The binder covers a patch where the target's strands offer hydrophobic side chains and exposed backbone, bordered by a helix and by loops bearing acidic residues. The target is a UbiC transcription regulator-associated domain-containing protein from Levilactobacillus acidifarinae, and the binder is a 125-residue nanobody.

Target sequence: MALDAKREQLNHESYMIASAIKTAAAVGKSEATVRVHNEISEESIKNLSRYGILIANTVMDANSFKYTFTIVDASDK

Starting nanobody: QVQLVESGGGSVQAGGSLRLSCVASGDIDRILHLGWFRQAPGKEREGVAALNVEDGRTYYADSVKGRFTVSLDNAKNTVYLQMNSLKPEDTALYYCAAQTVFRSPSGPRIYPMYWGQGTQVTVSA

All structures here are computed, and so are the binding verdicts drawn from them; nothing is measured. Numbering runs sequentially along each chain, without an antibody scheme. Every mutation is in the nanobody, and each design is compared with the current lead, initially the starting sequence.

## Design 1: aspartate at 109

What does p.Arg109Asp do in CDR3?

Prediction: it binds far more weakly. Arg109 forms salt bridges with the target's Glu39 and Glu42 and hydrogen-bonds to the backbone of Ile40. The mutant has no reliable docked arrangement, plausibly because aspartate brings negative charge to an acidic patch.

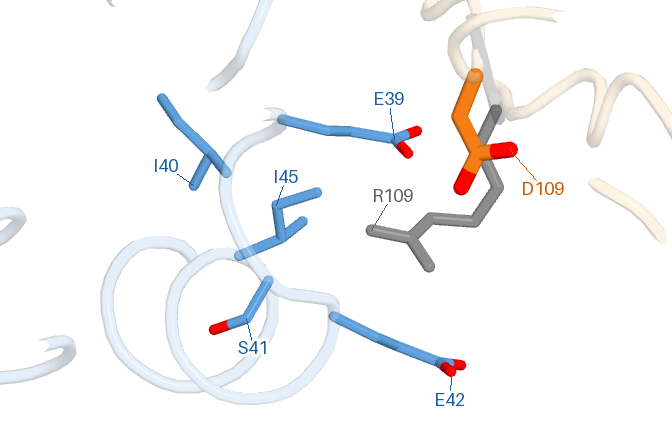
p.Arg109Asp near Glu39, Ile40 and Glu42, with the old side chain gray, the new one orange and target residues blue. Throughout, dashed lines are the polar contacts of just the one model drawn; the text goes by what most predictions agree on, which may be fewer bonds.

## Design 2: glycine at 109

How does p.Arg109Gly fare?

Prediction: affinity falls sharply, and the complex cannot be modelled with confidence. Glycine adds no repulsive charge, but it removes the arginine's side-chain contacts and may leave CDR3 too flexible.

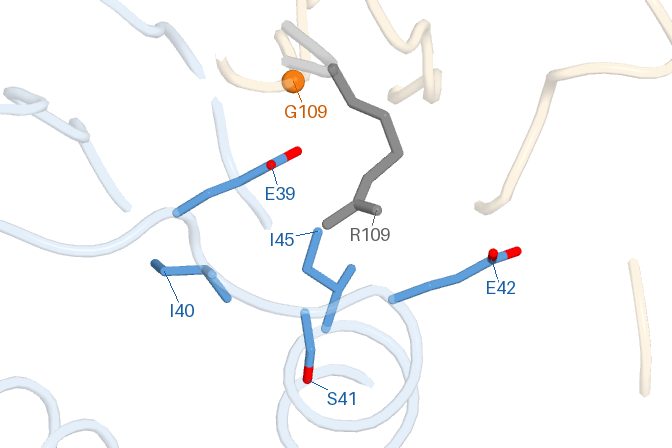
p.Arg109Gly beside the target's Glu39, Ile40 and Glu42.

## Design 3: methionine at 59

What follows from p.Tyr59Met in CDR2?

Prediction: much tighter binding, making this the current lead. Tyr59 lies against the target's Ser49, Arg50 and Gly52, hydrogen-bonding to the Ser49 backbone. Methionine gives up that bond, keeps Gly52 and reaches Leu54 and Val72. Its flexible, nonpolar chain probably suits these hydrophobic strand residues better.

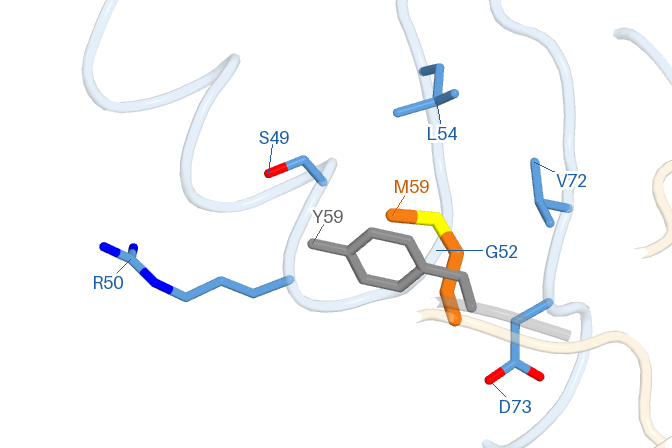
p.Tyr59Met with the target's Ser49, Arg50, Gly52, Leu54 and Val72.

## Design 4: lysine at 112

What is the effect of p.Pro112Lys in CDR3?

Prediction: it is helpful, and joins Met59 in the current lead. Pro112 makes no lasting target contact, and lysine only grazes Ala56 and Asn57. However, the flanking Tyr111 and Met113 gain backbone-to-backbone hydrogen bonds with the target's Thr58 and Ala56. Removing proline's constraint may let CDR3 pair with that strand.

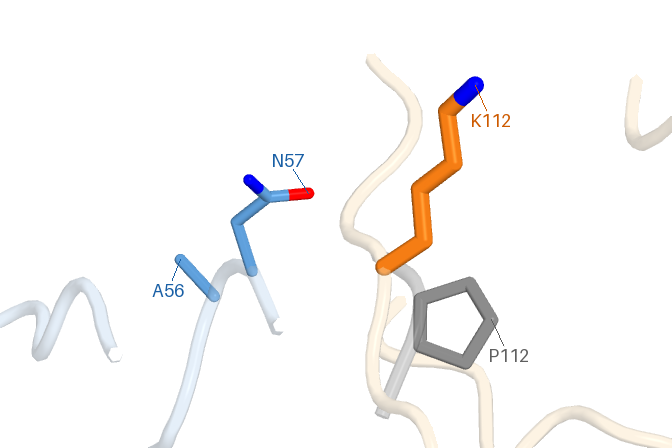
p.Pro112Lys next to the target's Ala56 and Asn57.

## Design 5: positions 59 and 99

How does p.Met59Tyr + p.Gln99Glu compare?

Prediction: it ranks worse. Tyr59 regains its bond to the target's Ser49 but loses Leu54 and Val72. In CDR3, Glu99 keeps glutamine's hydrogen bond to the target's Ile55 backbone and adds contact with Leu54. Design 3 makes tyrosine a likely culprit, though glutamate's share is unknown.

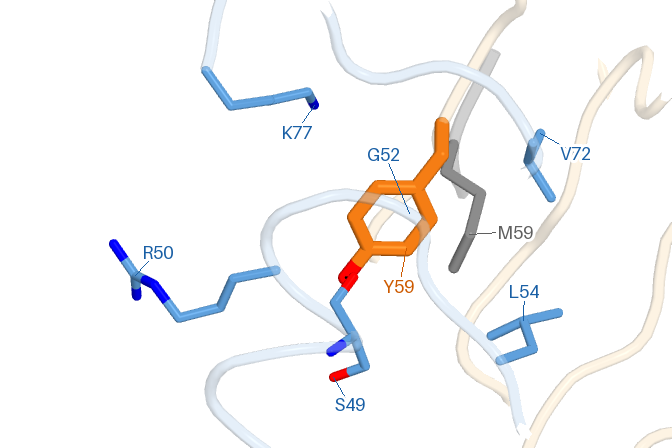
p.Met59Tyr among the target's Ser49, Arg50, Leu54 and Val72.

## Design 6: positions 103 and 111

What happens with p.Arg103Gln + p.Tyr111Pro, both in CDR3?

Prediction: a large loss of affinity, with no dependable binding geometry. Arg103 only brushes the target's Glu42, whereas Tyr111 rests on Ile45 and Ile55 and pairs with the Thr58 backbone. Proline lacks both the aromatic ring and a backbone NH, so it is the likelier cause, although the mutations are not separated.

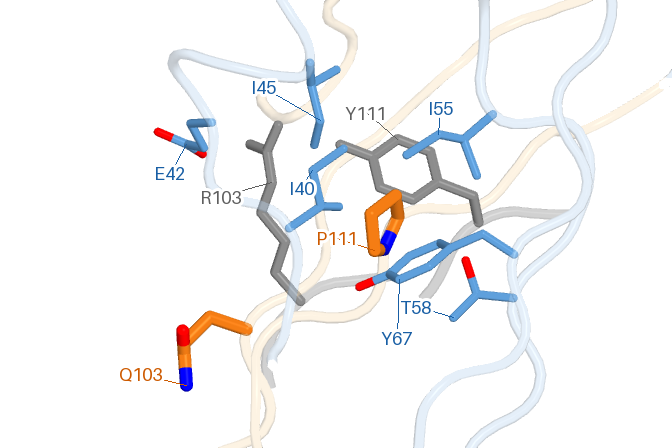
p.Arg103Gln + p.Tyr111Pro near the target's Glu42, Ile45, Ile55 and Thr58.

## Design 7: lysine at 111

Where does p.Tyr111Lys rank?

Prediction: far below the current lead. Lysine retains the contacts with the target's Ile45, Ile55 and Thr58, but a slim, charged chain is probably a poor cover for isoleucines. Elsewhere, the binder's Ala50 and Met59 lose Val72, and Arg109 loses its salt bridge to Glu39.

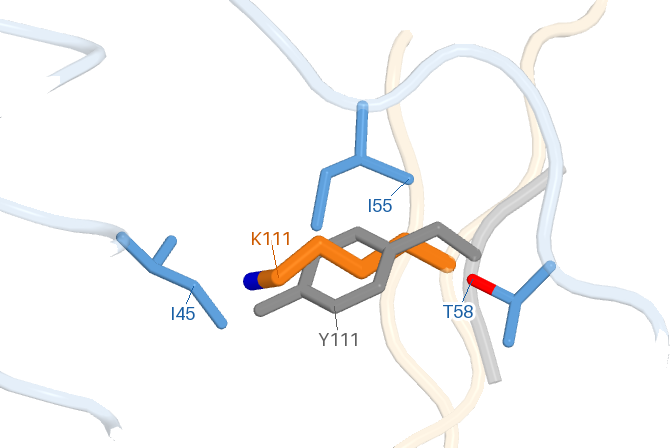
p.Tyr111Lys against the target's Ile45, Ile55 and Thr58.

## Design 8: serine at 109

What does p.Arg109Ser change?

Prediction: affinity stays about level, and the current lead stands. Serine loses the salt bridges and the bond to Ile40, keeping only a hydrogen bond from its backbone to the target's Glu39. Arginine's charge thus appears dispensable here. The contacts do not explain why serine fares so differently from glycine, which was tried on the starting sequence.

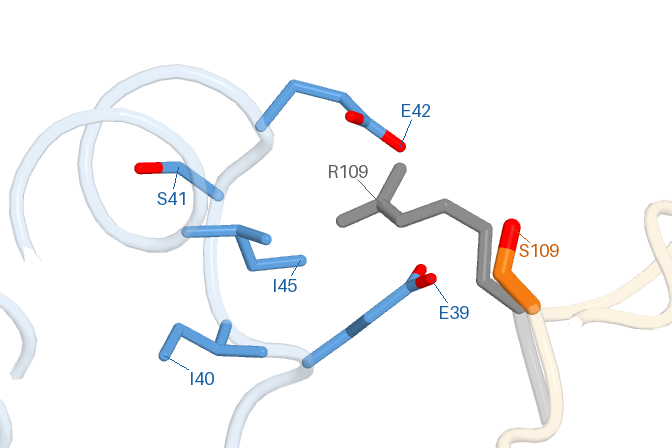
p.Arg109Ser beside the target's Glu39, Ile40 and Glu42.

## Design 9: serine at 59

And what of p.Met59Ser?

Prediction: binding weakens. Methionine's packing against the target's Gly52, Leu54 and Val72 gives way to glancing contacts with Ser49, Arg50, Gly52 and Val72. Serine seems too short and polar to cover this patch.

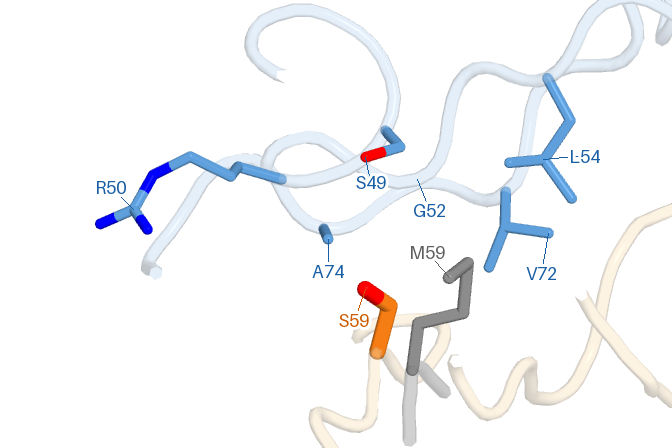
p.Met59Ser with the target's Ser49, Gly52, Leu54 and Val72.

## Design 10: positions 99 and 108

How does CDR3 respond to p.Gln99Leu + p.Pro108Phe?

Prediction: the pair is harmful. Leu99 touches the target's Ile55 but cannot make glutamine's hydrogen bond to its backbone. Phe108 meets the same Glu39, Met60 and Phe65 as proline. The lost bond may matter, but neither mutation is tested alone.

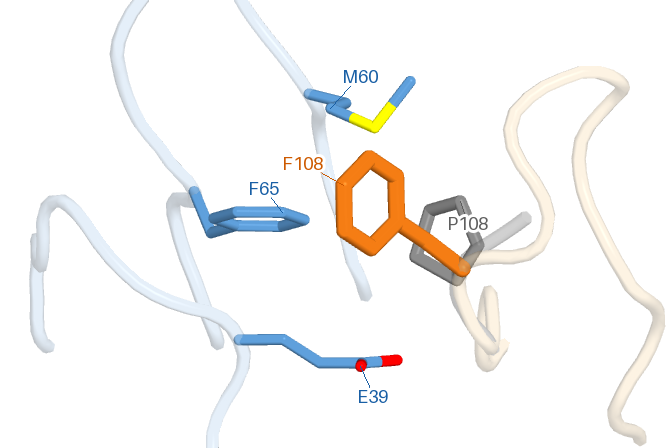
p.Pro108Phe facing the target's Glu39, Met60 and Phe65.

## Design 11: aspartate at 111

What comes of p.Tyr111Asp?

Prediction: it binds much more weakly, and no trustworthy complex emerges. A short, charged side chain replaces the ring that covers the target's Ile45 and Ile55. Together with lysine, this suggests that the site dislikes charge of either sign.

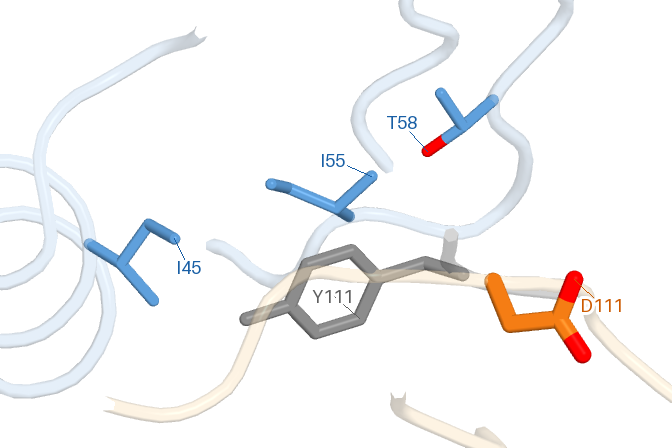
p.Tyr111Asp laid onto the earlier design's pose, with the target's Ile45, Ile55 and Thr58.

## Design 12: positions 99 and 108

What does p.Gln99Asn + p.Pro108Arg do?

Prediction: affinity increases, and both mutations enter the current lead. The shorter Asn99 preserves the hydrogen bond to the target's Ile55 backbone. Arg108 keeps proline's contacts with Glu39, Met60 and Phe65 and adds a salt bridge to Glu39, while the binder's Arg109 loses its bridge to Glu42. This comparison alone cannot divide the credit.

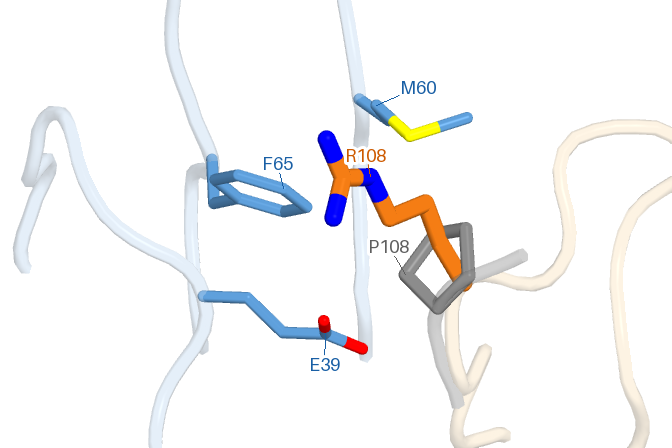
p.Pro108Arg with the target's Glu39, Met60 and Phe65.

## Design 13: isoleucine at 109

How does p.Arg109Ile compare?

Prediction: it ranks worse. Arginine's salt bridge to the target's Glu39 and its bond to Ile40 disappear, leaving just the backbone hydrogen bond to Glu39. Serine keeps that same bond without penalty, so the trouble may be a branched, nonpolar group in polar surroundings.

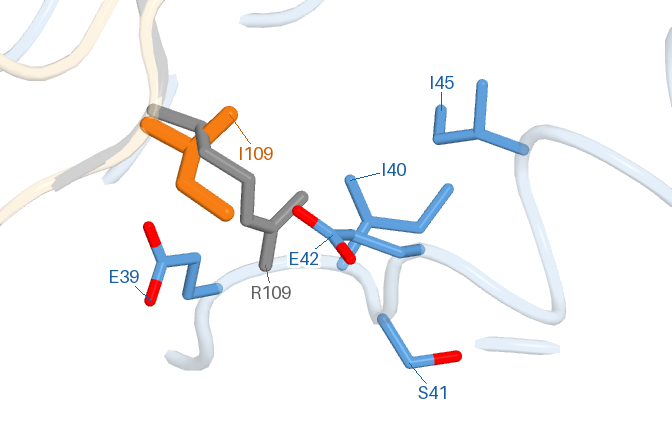
p.Arg109Ile near the target's Glu39, Ile40 and Glu42.

## Design 14: methionine at 50

What is the effect of p.Ala50Met in CDR2?

Prediction: affinity decreases. Alanine touches the target's Val72, and methionine reaches Leu54 as well. But the binder's Met59 loses Val72, and Lys65 loses its salt bridge to the target's Asp73. The methionines may be competing for the same space.

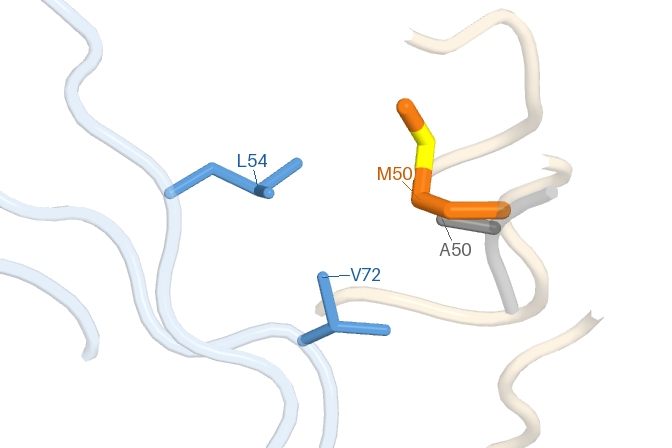
p.Ala50Met against the target's Leu54 and Val72.

## Design 15: proline at 108

What happens with p.Arg108Pro?

Prediction: it is harmless but no gain, so Arg108 stays. Proline still contacts the target's Glu39, Met60 and Phe65 without the salt bridge, while the binder's Glu44 and Arg103 gain bridges to Lys29 and Glu42. Since Asn99 remains, it probably accounts for most of the gain in design 12.

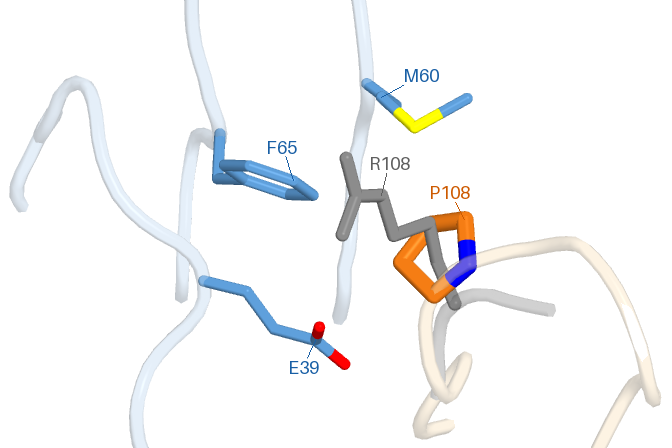
p.Arg108Pro facing the target's Glu39, Met60 and Phe65.

## Design 16: phenylalanine at 111

How does p.Tyr111Phe fare?

Prediction: affinity is essentially unchanged, and Tyr111 is kept. Phenylalanine preserves the packing on the target's Ile45 and Ile55 and the pairing with Thr58, and also touches Tyr67. The ring seems to matter much more than the hydroxyl.

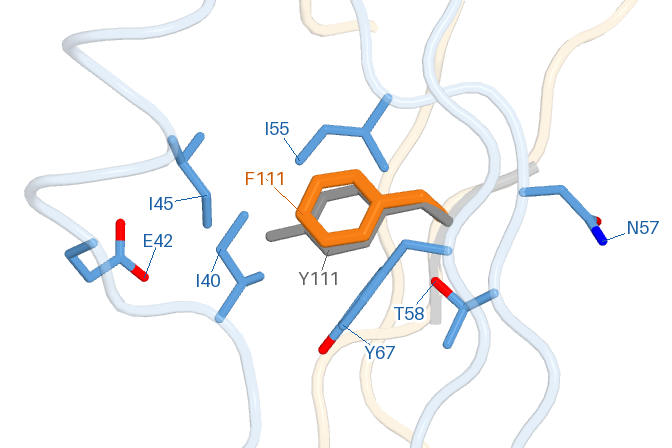
p.Tyr111Phe among the target's Ile45, Ile55, Thr58 and Tyr67.

## What this target wants

The best overall is design 12, carrying p.Tyr59Met + p.Gln99Asn + p.Pro108Arg + p.Pro112Lys. It is predicted to bind far more tightly than the starting nanobody, with a confidently modelled interface.

Final nanobody: QVQLVESGGGSVQAGGSLRLSCVASGDIDRILHLGWFRQAPGKEREGVAALNVEDGRTMYADSVKGRFTVSLDNAKNTVYLQMNSLKPEDTALYYCAANTVFRSPSGRRIYKMYWGQGTQVTVSA

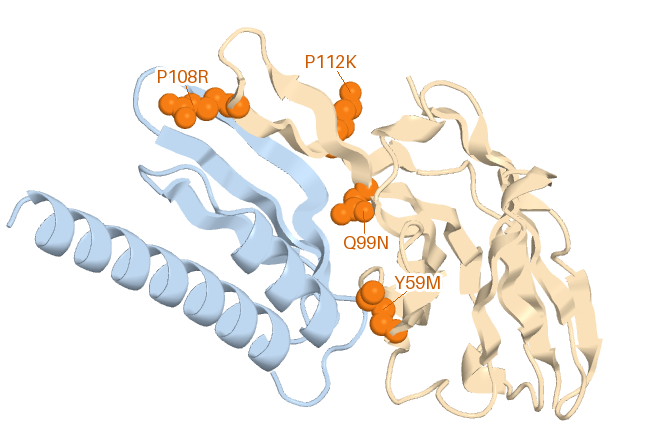
The whole final complex, with the target pale blue, the binder pale orange and side chains that differ from the start as orange spheres.

The predictions favor covering the target's hydrophobic residues while pairing with its exposed strand. Binder position 111 needs an aromatic ring over Ile45 and Ile55. Lysine in place of proline at 112 is favored, apparently by letting its neighbors bond to the backbone of Ala56 and Thr58. The target's Leu54 and Val72 are best served by methionine at 59, with a small alanine at 50.

At 99, the predictions favor a side chain that hydrogen-bonds to the Ile55 backbone, with asparagine the best supported. The acidic edge around Glu39 accepts arginine or proline at 108 and arginine or serine at 109, so positive charge at either one looks optional.

The choices to avoid, by these predictions, are charge and probably proline at 111; aspartate, glycine or isoleucine at 109; tyrosine or serine at 59; and a bulky residue such as methionine at 50.